# Self-Test: Nanobody Mutations Against a Bacterial Acylphosphatase

The target is acylphosphatase from Bacteria, and the sequence may be one domain of it: MTTVRILISGFVQGVGFRHFIKSNAQSLNLTGWVKNIPGGNVEANIQGDEKNIESLIALCKKGPFLSEVENIEVEKNNDSERFDKFEILK

The starting binder is a nanobody: QVQLVESGGGLVQAGGSLRLSCAASGSISEIISMGWYRQAPGKQRDFLAVIDSDGDAGYADSVKGRFTISRDNAKNTAYLQMNSLKVEDTAVYYCAADVVGGGFEEYWGQGTQVTVSS

Computed backbone of the complex, before any changes:
Amino acid sequence: MTTVRILISGFVQGVGFRHFIKSNAQSLNLTGWVKNIPGGNVEANIQGDEKNIESLIALCKKGPFLSEVENIEVEKNNDSERFDKFEILK
Amino acid sequence: QVQLVESGGGLVQAGGSLRLSCAASGSISEIISMGWYRQAPGKQRDFLAVIDSDGDAGYADSVKGRFTISRDNAKNTAYLQMNSLKVEDTAVYYCAADVVGGGFEEYWGQGTQVTVSS
Repeated sequence: MTTVRILISGFVQGVGFRHFIKSNAQSLNLTGWVKNIPGGNVEANIQGDEKNIESLIALCKKGPFLSEVENIEVEKNNDSERFDKFEILK
Repeated sequence: QVQLVESGGGLVQAGGSLRLSCAASGSISEIISMGWYRQAPGKQRDFLAVIDSDGDAGYADSVKGRFTISRDNAKNTAYLQMNSLKVEDTAVYYCAADVVGGGFEEYWGQGTQVTVSS
């Protein structure tokens, strides 16, 4: 079980990115959270099978229809916190 | 399987206001974002505004402060309030939506004409 933090930059807020991530994470049996951060980026913390996390990141590189993804930073998270669902944070 | 229908276009004097509506219908599981674009004669289609299901909005610089996007999730409808209209705002205005399906699917409306007279 792996935890990964990602930071998505570009025109990525207001375009449904958080719901895009939540929907795909649930389909991939991933847990964690996603939120909009001040300054226009989207941050997610994703926990589960490493192969499924890689699949979710690949989907995020395209993003939802109205988005323009410039960059995705990916970082392993060594925190032992466990998540039992995937949720959108405000 | 989703239809988008724009309404509220028409003729208005410069300095005036219009409110456009975009109603979504059909086999809708979830509309995650709705947006507005416009196309003037001889020009490319330009982005104006977008709003997600939580109400977070983004705007093109050209309309920031004059146009406001909103949505009513219960009605699956987005609105574009256009204030301080200028002759340069004359265009066909299009609604777009991103809908959850087996992936994410793009939908476009047929457009509504907005004409701003001096």

Every structure and every verdict on binding below is computed, not measured in a laboratory.

## 1. E to Y at position 105

**Problem:** True or false: the E to Y mutant at position 105 would outperform the parent, here the starting design, in predicted binding to the target.

**Solution:** True, it is predicted to outperform it. Position 105 sits in the binder's CDR3. Neither the old glutamate nor the new tyrosine holds a steady contact with the target, so the contacts don't explain the gain. The swap does remove a negative charge and add an aromatic ring, but nothing here shows which of these matters. Y105 is carried forward into the new parent.

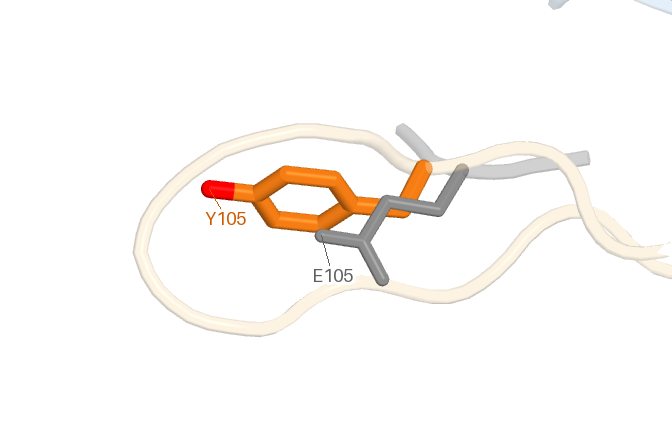
Close-up of E to Y at position 105, with the old side chain gray and the new one orange; target residues are blue in these close-ups, but none is close enough to be drawn here. Here and below, any dashes link polar atoms that lie close in one sampled model; the discussion ignores those that don't recur across predictions.

## 2. E to S at position 30

**Problem:** What does E to S at position 30 do to predicted binding?

**Solution:** It weakens predicted binding, and the parent stays as it was. Position 30 is in the binder's CDR1. The parent's E30 only grazes the target's H19, and the shorter S30 has no steady contact at all. Elsewhere, the binder's V100 gains a contact with the target's S23, which evidently doesn't compensate. Losing so light a touch is thin evidence, so the cause remains open.

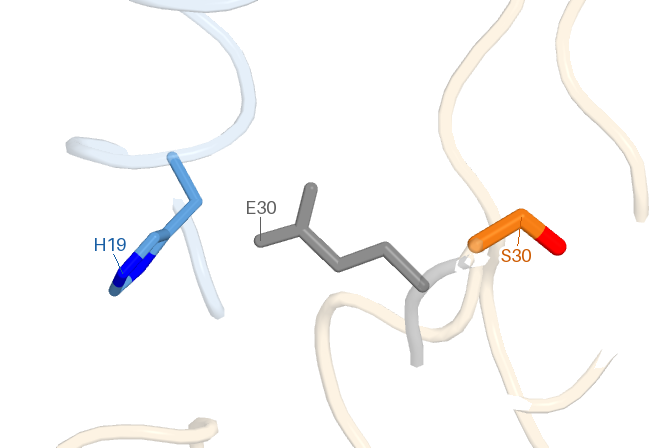
Close-up of E to S at position 30, with the target's H19.

## 3. S to A at position 33

**Problem:** What's S to A at position 33 likely to do to predicted binding?

**Solution:** Likely enhance it. This CDR1 residue lies against the target's V15. In the parent, S33 also makes a side-chain hydrogen bond to the backbone of V15; A33 gives that up but keeps the contact with V15 itself. The binder's F104 gains a contact with the target's S23, while S53 loses its hydrogen bond to H19. A plausible inference is that a small nonpolar side chain suits the nonpolar valine, and that the serine's hydrogen bond is worth less than it looks. A33 joins Y105 in the new parent.

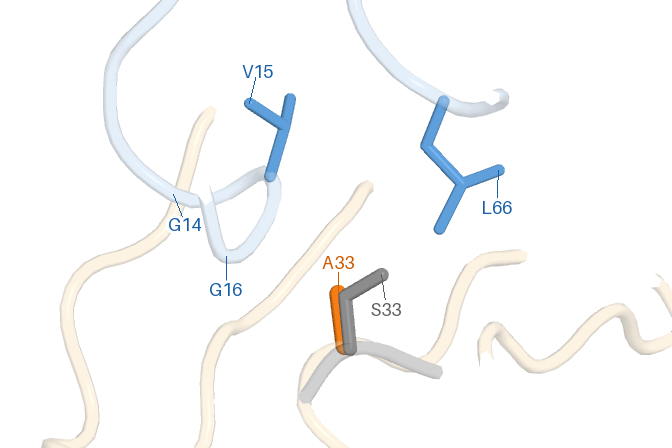
Close-up of S to A at position 33, with the target's G14, V15, G16 and L66.

## 4. D to F at position 98

**Problem:** Pick the right word for the predicted binding of the D to F mutant at position 98: stronger or weaker?

**Solution:** Weaker, and by a large margin, so the parent is unchanged. In the parent, this CDR3 aspartate rests against the target's F65 and makes a side-chain hydrogen bond to that residue's backbone. The model can't place F98 with any confidence, so its new contacts can't be read. One likely factor is that phenylalanine, having no polar group on its side chain, cannot replace the lost hydrogen bond.

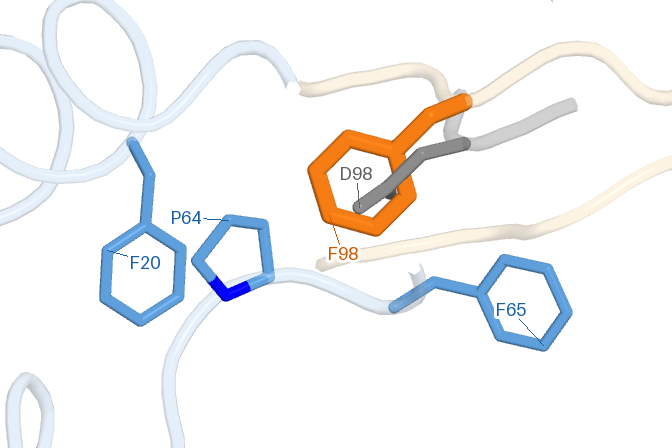
Close-up of D to F at position 98, with the target's F20, P64 and F65.

## 5. E to W at position 106

**Problem:** Does predicted binding survive E to W at position 106 intact?

**Solution:** No, it weakens greatly, and the parent is kept. The parent's E106, in CDR3, lies against the target's F65. W106 hardly meets that residue, and the whole binder settles differently. Contacts are lost from I32 to G16, from A33 to V15 and from F47 to F11. In exchange, Y37 reaches F65 and F104 reaches K62. Tryptophan is much larger than glutamate, so the likely trouble is bulk that the interface can absorb only by shifting.

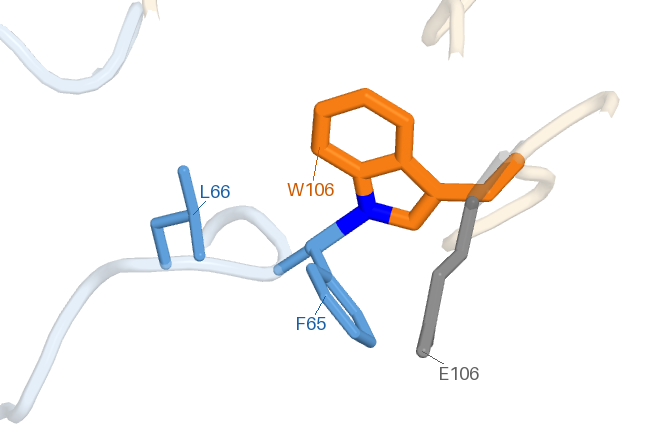
Close-up of E to W at position 106, with the target's F65 and L66.

## 6. G to N at position 58, D to F at position 98, E to D at position 106

**Problem:** True or false: the mutant combining G to N at position 58, D to F at position 98 and E to D at position 106 would outperform the parent in predicted binding to the target.

**Solution:** False, it is predicted to underperform, and none of the three mutations is carried forward. In CDR2, G58 barely meets the target's F11, whereas N58 rests firmly against it. In CDR3, F98 now has a readable position, touching F20, P64 and F65, but the parent aspartate's hydrogen bond to the backbone of F65 is gone. D106 keeps the glutamate's contact with F65. So added contacts don't guarantee a better prediction. The F98 mutation also fares badly alone, which makes it a suspect, but this trial can't divide the blame.

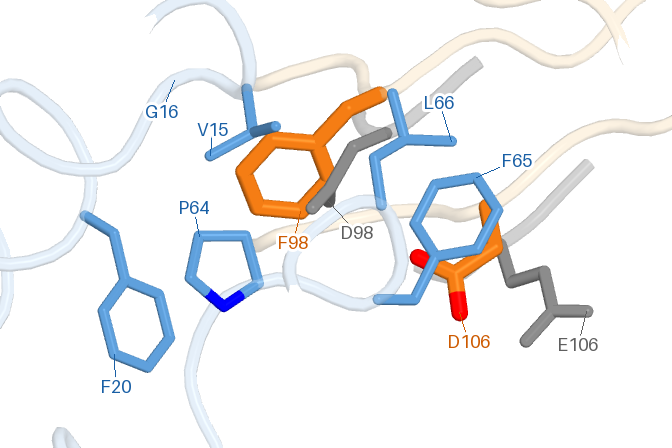
Close-up of D to F at position 98 and E to D at position 106, with the target's V15, G16, F20, P64, F65 and L66.

## 7. A to S at position 33, A to K at position 57, Y to K at position 105

**Problem:** What does the combination of A to S at position 33, A to K at position 57 and Y to K at position 105 do to predicted binding?

**Solution:** It weakens predicted binding, so the parent keeps A33, A57 and Y105. S33 restores the side-chain hydrogen bond to the backbone of the target's V15. In CDR2, K57 lightly touches G14, where A57 has no steady contact; in CDR3, K105 brushes F65, where Y105 has none. I32 gains F20, and S53 and D54 each gain a hydrogen bond to H19, while F104 loses S23. Most of these changes look favorable, yet the prediction falls. Two added positive charges near a target surface that includes R18 may contribute, but the mutations aren't separated.

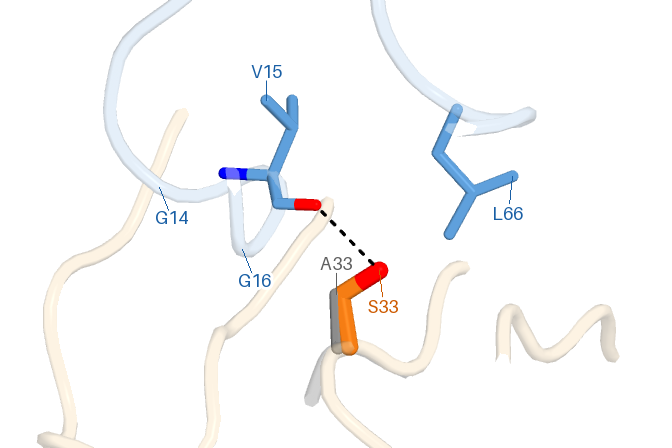
Close-up of A to S at position 33, with the target's G14, V15, G16 and L66.

## 8. S to I at position 53, A to S at position 57, G to N at position 58

**Problem:** What's the combination of S to I at position 53, A to S at position 57 and G to N at position 58 likely to do to predicted binding?

**Solution:** Likely enhance it. All three positions are in CDR2. S53 hardly meets the target's H19, while I53 rests firmly against it. S57 adds a faint touch on G14. N58 gains firm contact with F11 and a side-chain hydrogen bond to the backbone of Q13. Meanwhile, D98 loses its hydrogen bond to the backbone of F65, so that bond isn't essential to a better prediction. The fuller contacts at 53 and 58 are a reasonable explanation, though the trial can't rank the three mutations. I53, S57 and N58 join A33 and Y105 in the new parent.

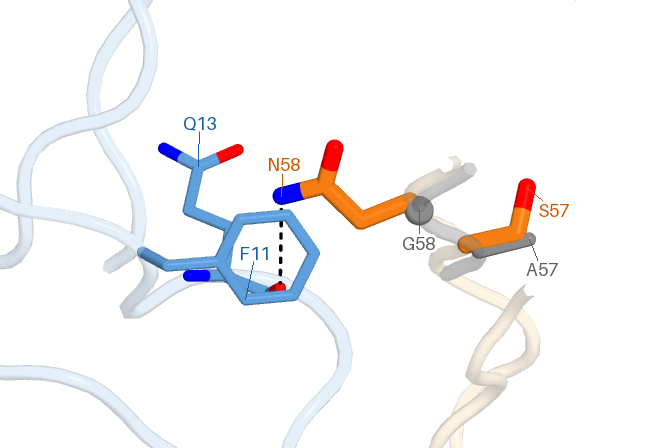
Close-up of G to N at position 58 and A to S at position 57, with the target's F11 and Q13.

## 9. E to D at position 106

**Problem:** Pick the right word for the predicted binding of the E to D mutant at position 106: stronger or weaker?

**Solution:** Weaker, so the parent retains E106. Both side chains are negatively charged and both lie against the target's F65. D98 even regains its hydrogen bond to the backbone of F65. Charge is unchanged, so the aspartate's shorter reach is the likeliest difference, although the listed contacts don't show how it hurts.

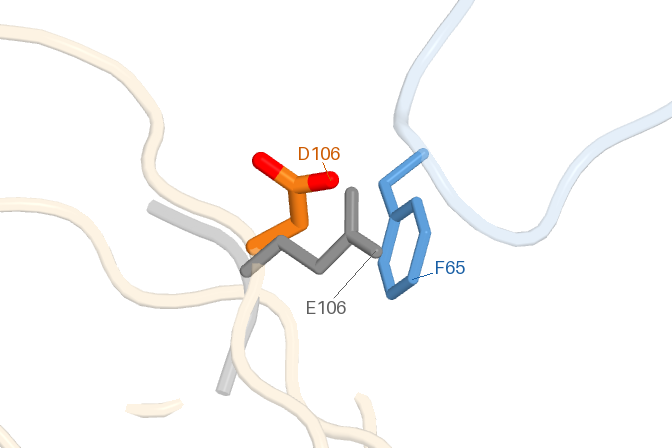
Close-up of E to D at position 106, with the target's F65.

## 10. A to V at position 33

**Problem:** Does predicted binding survive A to V at position 33 intact?

**Solution:** No, it weakens, and A33 stays in the parent. V33 still touches the target's V15, but the binder shifts around it. I32 loses G16, Y37 loses L66 and V50 loses V15, while F104 gains F65 and Y105 gains L66. Valine is nonpolar like alanine but larger, so crowding is the natural inference.

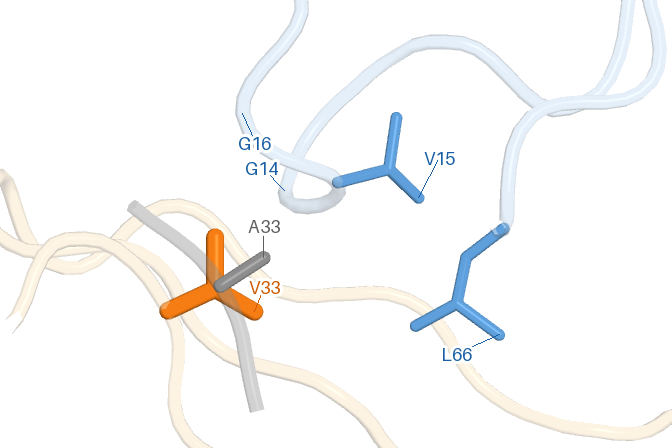
Close-up of A to V at position 33, with the target's G14, V15, G16 and L66.

## 11. E to I at position 30

**Problem:** True or false: the E to I mutant at position 30 would outperform the parent in predicted binding to the target.

**Solution:** False, the two are predicted to tie, and the parent keeps E30. The glutamate's slight touch on the target's H19 disappears, and I30 makes no steady contact. S30 loses the same touch in an earlier parent and is predicted to be worse, so that touch alone can't account for both results.

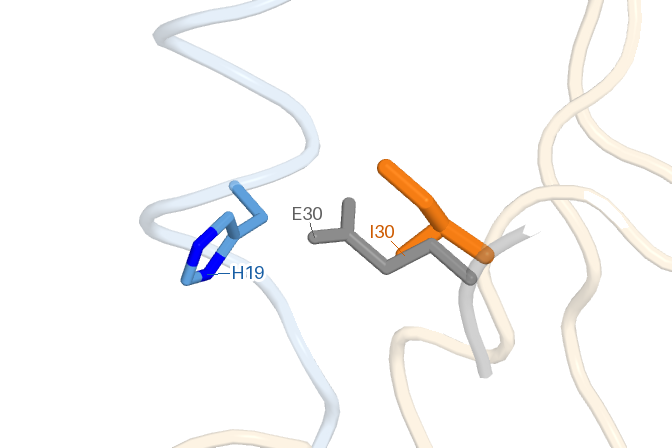
Close-up of E to I at position 30, with the target's H19.

## 12. F to Y at position 104

**Problem:** What does F to Y at position 104 do to predicted binding?

**Solution:** It weakens predicted binding, and F104 stays in the parent. This CDR3 phenylalanine lies against the target's F20 and S23; Y104 holds neither steadily. D98 regains its hydrogen bond to the backbone of F65, without rescuing the prediction. Tyrosine keeps the aromatic ring but adds a polar hydroxyl, which probably suits a spot beside F20 less well.

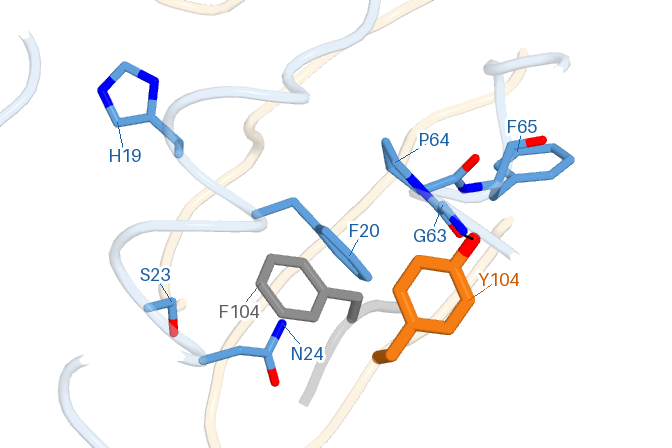
Close-up of F to Y at position 104, with the target's H19, F20, S23, N24, G63, P64 and F65.

## 13. F to A at position 104

**Problem:** What's F to A at position 104 likely to do to predicted binding?

**Solution:** Likely diminish it, so the parent is unchanged. A104 only grazes the target's F20 and loses S23 altogether. D98 again regains its hydrogen bond to the backbone of F65, and again this isn't enough. Alanine is nonpolar but small, so the missing aromatic bulk is the probable cause.

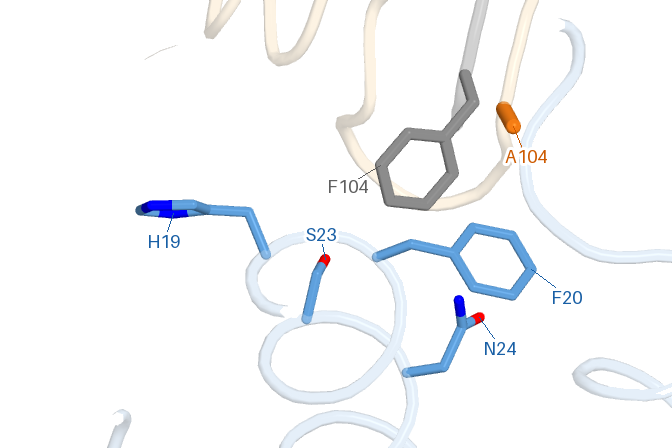
Close-up of F to A at position 104, with the target's H19, F20, S23 and N24.

## 14. A to I at position 97

**Problem:** Pick the right word for the predicted binding of the A to I mutant at position 97: stronger or weaker?

**Solution:** Weaker, by a large margin, and the parent keeps A97. Alanine and isoleucine at this CDR3 position both touch the target's F65 only faintly, so the contacts don't explain so steep a fall. Isoleucine is bulkier, and the loop may tolerate that poorly, but this is a guess.

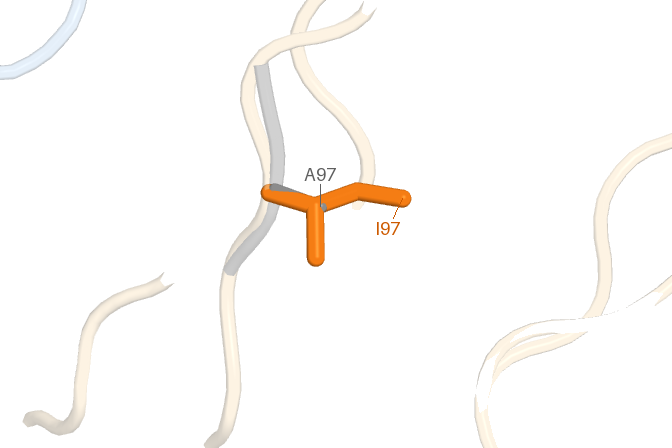
Close-up of A to I at position 97, with no target residue close enough to be drawn.

## 15. I to P at position 32

**Problem:** Does predicted binding survive I to P at position 32 intact?

**Solution:** Yes, intact: the mutant is predicted to bind about as well as the parent, which keeps I32. In CDR1, I32 touches the target's G16 and H19. P32 keeps H19 but loses G16, while F104 gains H19. Both side chains are nonpolar, and the gain may roughly offset the loss.

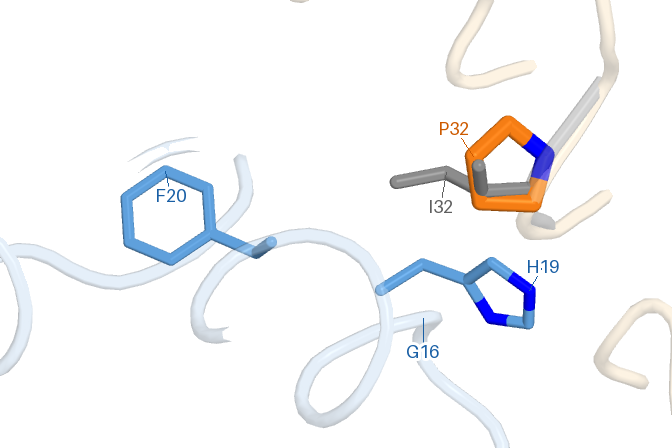
Close-up of I to P at position 32, with the target's G16, H19 and F20.

## 16. N to Y at position 58

**Problem:** True or false: the N to Y mutant at position 58 would outperform the parent in predicted binding to the target.

**Solution:** False, it is predicted to underperform by a large margin, and N58 stays. Y58 still rests against the target's F11 but loses the side-chain hydrogen bond to the backbone of Q13. D98 regains its bond to the backbone of F65, to no evident benefit. The lost hydrogen bond and the tyrosine's greater bulk are both plausible reasons.

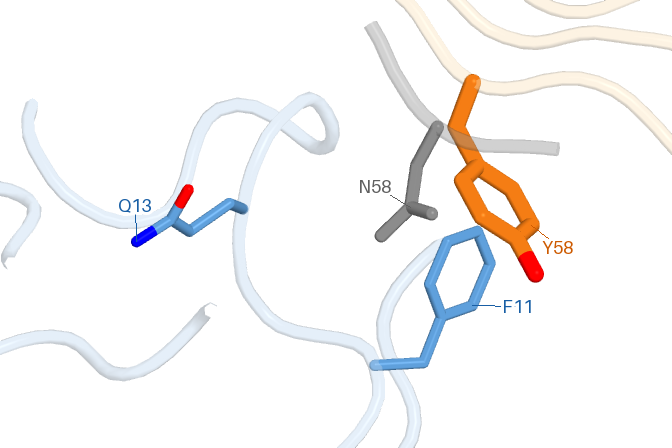
Close-up of N to Y at position 58, with the target's F11 and Q13.

## The design that remains

The best design carries A33, I53, S57, N58 and Y105, and is predicted to bind far better than the starting design, with moderate confidence in its modelled interface: QVQLVESGGGLVQAGGSLRLSCAASGSISEIIAMGWYRQAPGKQRDFLAVIDIDGDSNYADSVKGRFTISRDNAKNTAYLQMNSLKVEDTAVYYCAADVVGGGFYEYWGQGTQVTVSS

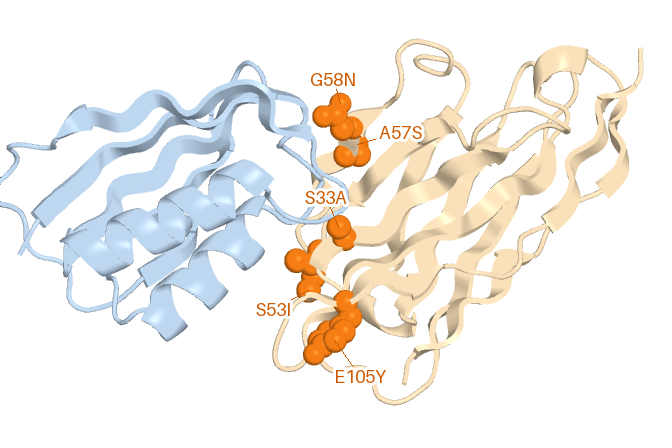
The whole final complex, with the target pale blue, the binder pale orange, and the side chains that differ from the start shown as orange spheres.

## What this target wants from a binder

The predictions favor a binder that matches a largely nonpolar surface, formed by the target's F11, V15, F20, F65 and L66, while answering its positively charged R18. In the final model, the binder's D52, D54 and D56 all form salt bridges with R18. No trial tests them, so keeping them is sensible but unproven advice.

Position 33 favors a small side chain: alanine beats serine directly, and valine appears to crowd V15. Position 104 favors phenylalanine, since neither a ring with a hydroxyl nor a small nonpolar side chain serves as well beside F20. Position 106 favors glutamate over both the shorter aspartate and the far bulkier tryptophan.

Position 58 favors asparagine over tyrosine. Its advantage over glycine is less certain, because that change is only tried in company; the same is true of isoleucine at 53 and serine at 57. Tyrosine at 105 helps by itself, for reasons the contacts don't reveal. Positions 30 and 32 look more forgiving, although serine at 30 is predicted to cost something.

The clearest things to avoid are phenylalanine at 98, isoleucine at 97 and tryptophan at 106. Be wary, too, of counting contacts: the hydrogen bond from D98 to F65 returns in several weaker mutants, and a mutation can add contacts yet lower the predicted binding.